# Fitting a minibinder to a Dysgonomonas DUF2314 protein

This site sets aromatic and oily side chains among acids and exposed backbone groups, so a binder must cover nonpolar surface while leaving polar atoms with partners. The target is a DUF2314 domain-containing protein from Dysgonomonas, possibly just one domain of it, and the binder is a helical protein of 76 residues. All structures and outcomes here are computed, and none comes from an experiment.

Target: MNKNILILFSLITLSLISCNNKSKNDDPVILVTENDNEINTAINKARFAFGQFEKAFIENQETNAYSYFSIKEGFPTKDGGVEHMWVSELTYDGTNFTGVLVNDPQYDTKVQYGDTVTVDKDRISDWTYFENSSNLTYGGYTVRVFVDRMSDNEKAAFLRESGYEFAPLSE

Starting binder: MSEEDKAWEEVKKILENHEDPPSKVKKVMRILMELKSVKLLEKIIEYLKENEDDEELEEVFEEILEVWEIIKPVMR

Folding the sequences together gives this model.
Amino acid sequence: MNKNILILFSLITLSLISCNNKSKNDDPVILVTENDNEINTAINKARFAFGQFEKAFIENQETNAYSYFSIKEGFPTKDGGVEHMWVSELTYDGTNFTGVLVNDPQYDTKVQYGDTVTVDKDRISDWTYFENSSNLTYGGYTVRVFVDRMSDNEKAAFLRESGYEFAPLSE
Amino acid sequence: MSEEDKAWEEVKKILENHEDPPSKVKKVMRILMELKSVKLLEKIIEYLKENEDDEELEEVFEEILEVWEIIKPVMR
């Protein structure tokens, strides 16, 4: 096995498994207080606009125009905080979305990766879906805040390397 | 078939085609970000370990890991 590849895999394994206590305050999953106003505003906008997500999901049943429907929900932690995690693999019964938790909790929550979750509308913190024809992503109200907070170099690398492009927000 | 399984099959097709490495990185990273699942990244790492003698895939892999460190907060 190539020595350089072994070193890379070792670093990746440590990065993916490692639980960093200092990431708690800088982690977009657990919010730092002085940045909460922007994130809270984005969360409120996402909740207000959730009807757009519902409409797109229903339309997709016949059109197959969209992909990658995901809802971010804030789950209570044992220490009184909130951990925001994505729920995907969604189904809709006309009232509630049910899906699968696709993040590994970093904190003590009552849910774990792969659990079936009925989405609590009062805990929605973001949503996204992808339009197949345009390659645009709709929603992502908190995601846009995190991207805007990247350094200029990080943001340029992100945009260049990911092909990620947001649709205009509904106004 | 789950969205994760479908995404993995699509990623595999991208990695195996004859596009240039930057194009592969862009397409794979877009799928990773839209899926929101770290498990897809684990499958990509596993695939690349099995193909470690392919210089183009090694280049793609190194770029994916570099971009991943930037976007990690967005994926959570």

Every swap is on the binder. Each mutant is compared with the parent sequence, the best design so far, and replaces it only if predicted to bind better.

## Helices 1 and 2

With E3Q, in helix 1, the predicted grip on the target loosens. Glutamine removes a like-charge clash with target E89 and reaches target Y68, but gives up a hydrogen bond to the E89 backbone. Relieving an apparent repulsion does not guarantee a gain.

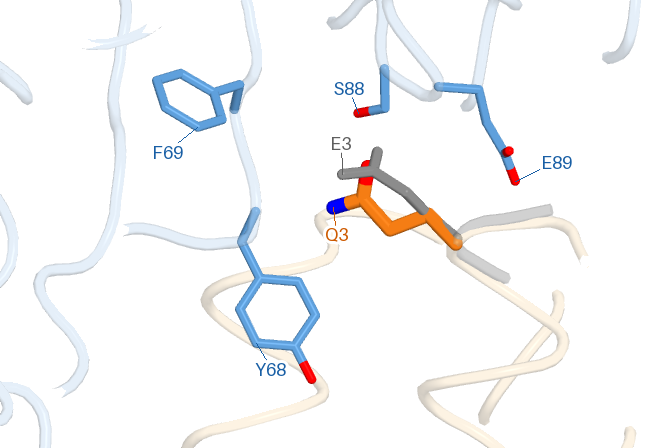
E3Q beside target Y68 and E89, with the old side chain gray, the new one orange and target residues blue. These views use one predicted model apiece and draw its polar contacts as dashes; a bond that most other predictions lack is treated as absent in the text.

Once K26L and K49I are in place, the binder is predicted to bind far more loosely. In helix 2, L26 extends lysine's contact with target G163 to E161 and S162, while I49 in helix 3 newly meets target F9. However, binder R30 and S37 lose hydrogen bonds to target T137 and Y113, which may outweigh the added packing.

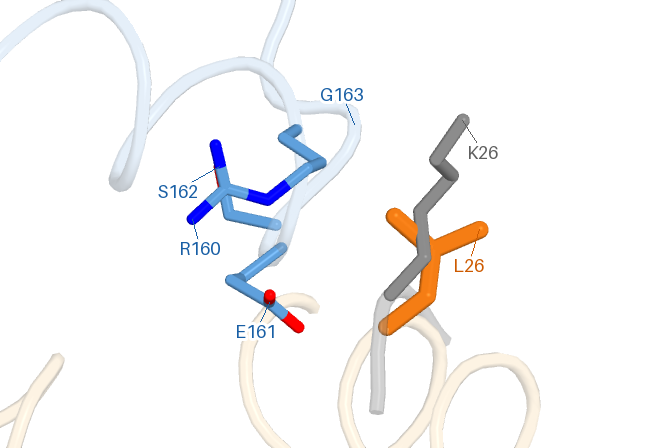
K26L near target E161, S162 and G163.

For E34L with K49M, the prediction is a setback. In helix 2, E34 lies against target Y68, F130 and Y164 and hydrogen-bonds to T137. Leucine cannot make that bond and keeps only Y68 and F130, while binder R30 also loses hydrogen bonds. Position 49 has no steady contact before or after, so suspicion falls on E34L.

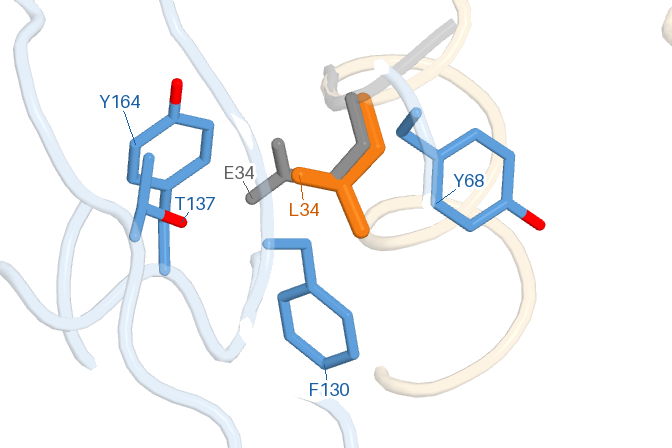
E34L among target Y68, F130, T137 and Y164.

The mutant carrying S2T and M29L is predicted to bind better, and it becomes the parent sequence. Position 2 only grazes target E89 either way. In helix 2, leucine keeps methionine's contact with target S162 and adds E161, while binder I70 gains target F158. The less flexible leucine may seat the helix better, though neither swap is tested alone.

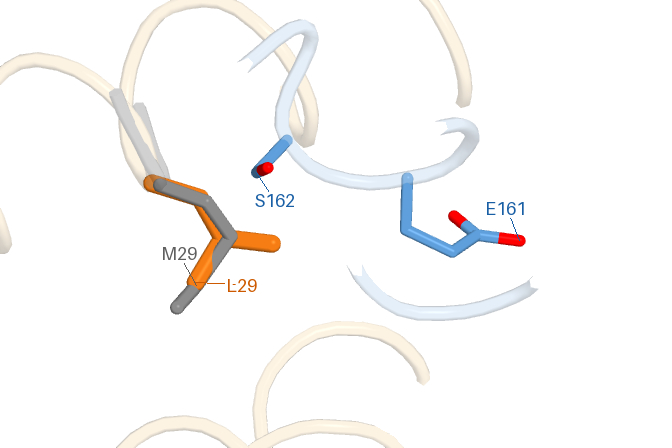
M29L beside target E161 and S162.

## Helices 3 and 4 and the ends of the chain

V38T against the parent sequence is a predicted tie. This helix 3 valine has no steady target contact, and the similarly sized threonine merely brushes target V102 and D104. Its hydroxyl seems to find little to do.

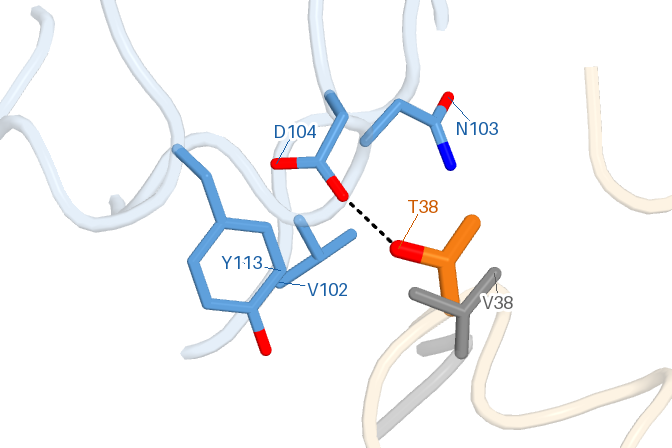
V38T near target V102 and D104.

K49L with F61K leaves predicted binding flat. Position 49 trades target F9 for N4, and in helix 4, lysine abandons the contacts F61 makes with target L8 and I12. Losing an aromatic contact at no net cost suggests that the target's oily N-terminal stretch contributes little.

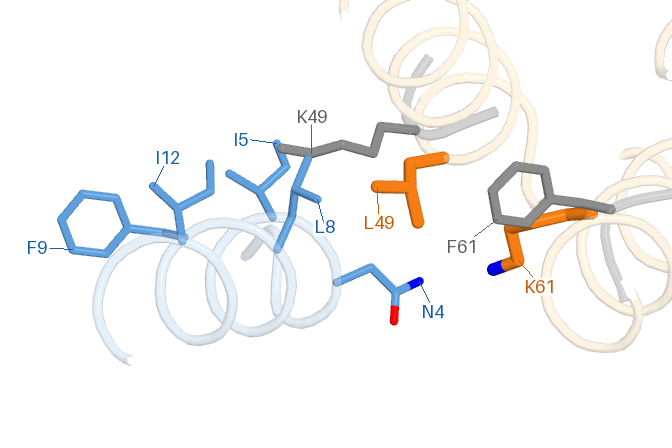
K49L and F61K near target N4, L8, F9 and I12.

With A7P and E58Y, the modelled grip loosens sharply. In helix 4, tyrosine rests against target N4 and L8, where glutamate makes only glancing contacts. Position 7 just skims target Y68 either way, but proline lacks the backbone NH a helix needs. It may distort helix 1, since binder E3 and E4 lose their backbone hydrogen bonds to target E89.

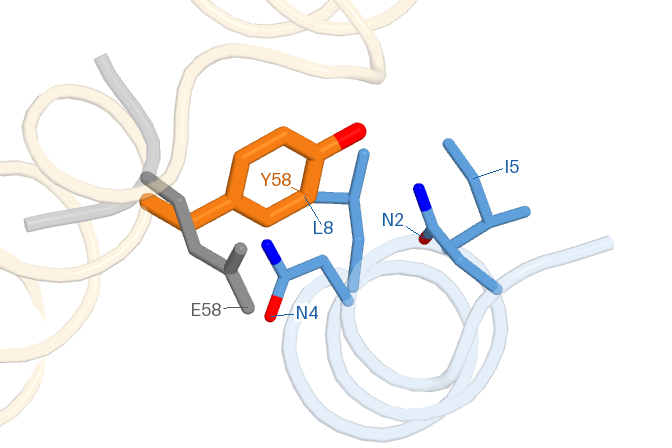
E58Y near target N2, N4, I5 and L8.

Once R76Y is introduced, the binder is expected to bind as before. The C-terminal arginine forms a salt bridge with target E83 and hydrogen bonds with K72 and N103, whereas tyrosine simply leans on N103. Polar bonds at a mobile chain end may be worth little, because water competes for them.

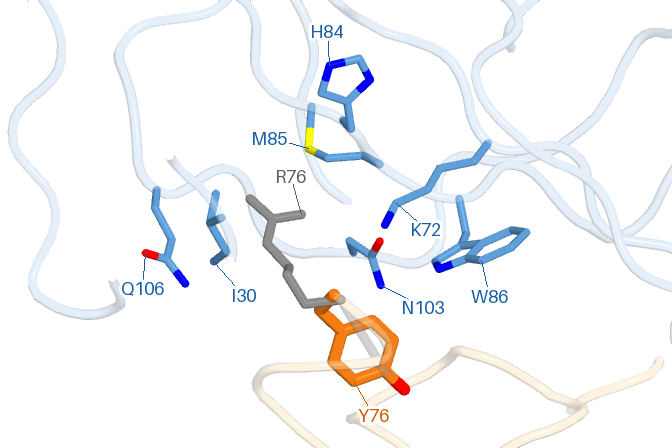
R76Y near target K72, W86 and N103.

For E3N with K36H, the prediction is a large setback. Asparagine drops the charge but keeps the backbone bond to target E89. In the loop after helix 2, histidine preserves lysine's contacts with target W86, N103 and T128. Elsewhere, binder M33 and E34 lose touch with target S162 and Y164, and other contacts form. These shifts do not clearly explain so large a drop.

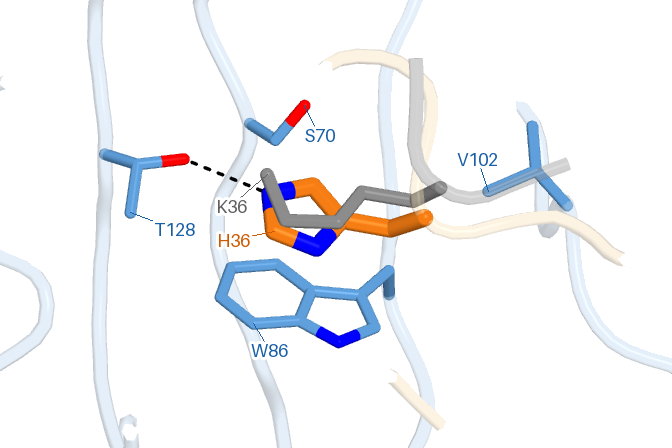
K36H near target S70, W86 and T128.

The mutant with K49Y and E52S is judged equivalent in predicted binding. Position 49 moves from target F9 to I7, and loop position 52 stays at the fringe of the target's N-terminus. Again, rearranging this edge seems to matter little.

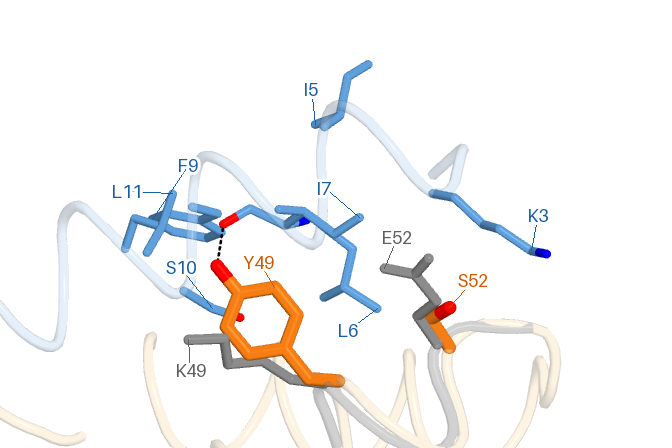
K49Y and E52S near target K3, I5, I7 and F9.

## Around the junction of helices 2 and 3

K39Q against the parent sequence is also a predicted tie. Both side chains lie against target Y113 from the start of helix 3, suggesting that this contact needs no positive charge.

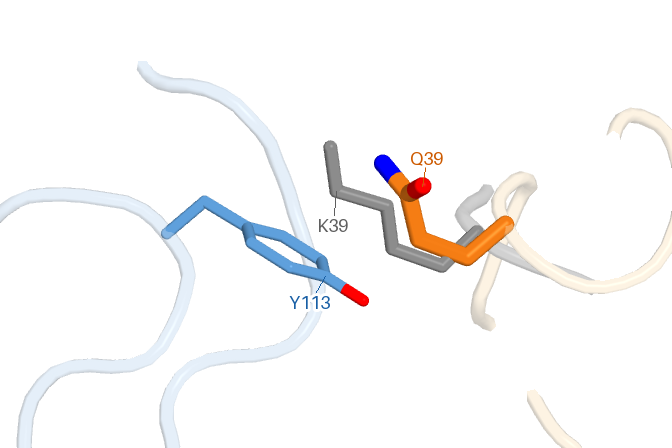
K39Q beside target Y113.

S37N sends predicted binding up, and this mutant becomes the parent sequence. The loop serine hydrogen-bonds to target Y113. Asparagine keeps that bond and is large enough to nestle against Y113 and V102 too, while binder R30 gains a bond to the target E165 backbone. Adding packing without sacrificing a polar partner probably explains the gain.

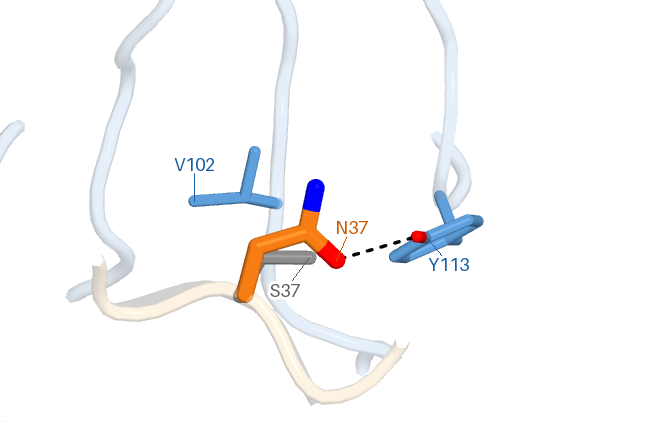
S37N beside target V102 and Y113.

With A7M and L35Q, the predicted grip loosens greatly. Methionine keeps alanine's contact with target Y68, but at the end of helix 2, glutamine leaves the ring that L35 covers and only brushes target S88 and V102. Losing that nonpolar cover is a plausible cause, although crowding by methionine could contribute.

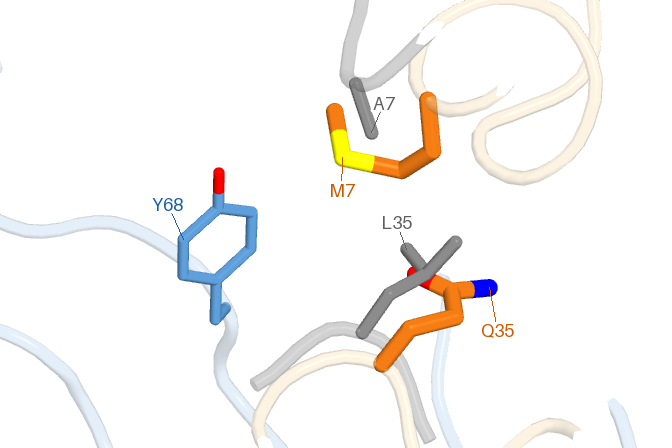
A7M and L35Q around target Y68.

Once V38T and K39R are combined, the binder is predicted to bind more loosely. T38 makes a backbone hydrogen bond with target V102, and R39 adds a salt bridge to target D104 while staying against Y113. Yet contacts that arrived with S37N disappear, including the bond from binder R30 to target E165. The local gains may come at the expense of the wider fit.

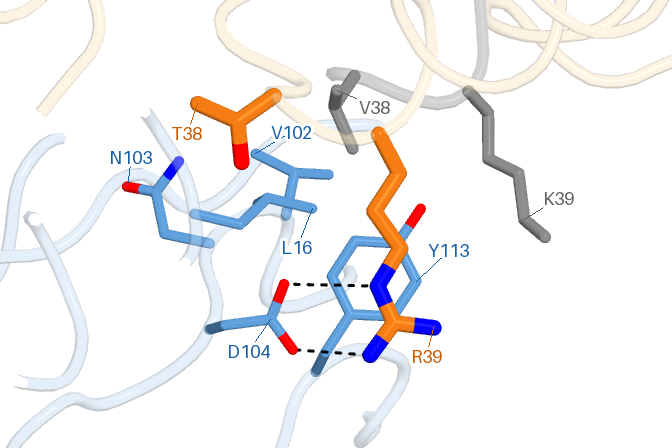
V38T and K39R near target V102, D104 and Y113.

For E34L with V38T, the prediction is a large setback. T38 again bonds to the target V102 backbone. Leucine retains all the aromatic neighbors of E34 but loses the bond to target T137, and binder R30 lets go of target F130, N135 and T137. Both E34L mutants disturb R30, and V38T alone is neutral in an earlier parent, so glutamate probably helps organize this polar network.

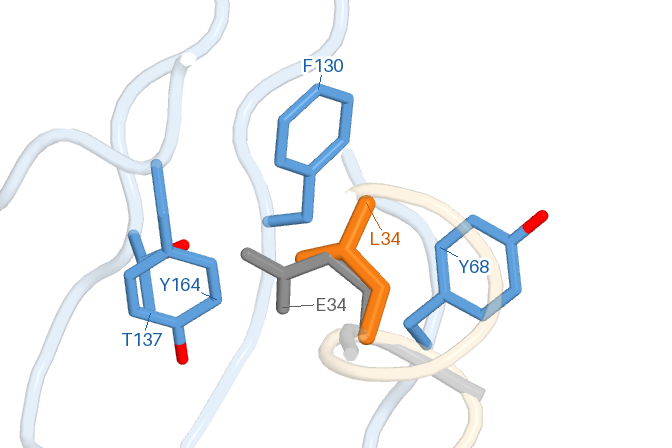
E34L among target Y68, F130, T137 and Y164.

## What this target wants

The best design carries S2T, M29L and S37N. It is predicted to bind far better than the start, with a confidently modelled interface.

Final binder: MTEEDKAWEEVKKILENHEDPPSKVKKVLRILMELKNVKLLEKIIEYLKENEDDEELEEVFEEILEVWEIIKPVMR

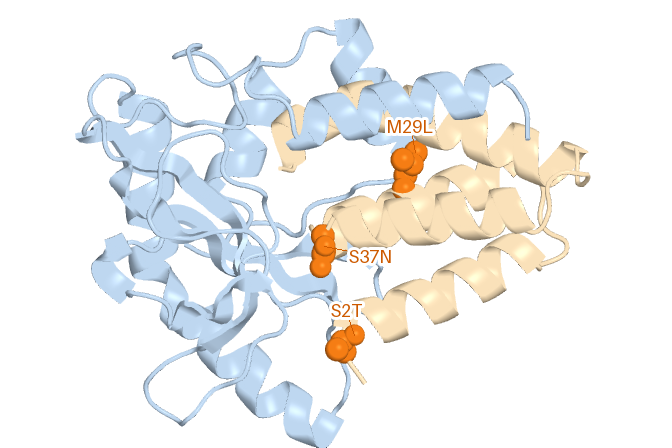
The whole final complex, with the target pale blue, the binder pale orange and side chains that differ from the start as orange spheres.

The predictions favor an interface centered on binder helix 2 and the loop after it. R30 and E34 combine packing against target F130 and Y164 with hydrogen bonds to T137, so these positions appear to need long polar side chains. Nonpolar L29, M33 and L35 cover target S162, F158 and Y68, respectively. In the loop, K36 spans target W86 and T128, and position 37 favors an amide that both touches and bonds to target Y113. Glutamate remains the preferred residue at position 3, despite the nearby acid.

Binder positions 39, 49, 52, 61 and 76 tolerate at least some changes without predicted gain. The predictions argue against leucine at 34 and, less directly because the swaps come in pairs, against proline in helix 1, leucine at 26, histidine at 36 and glutamine at 35. Above all, they disfavor new contacts that come at the cost of the hydrogen bonds around binder R30.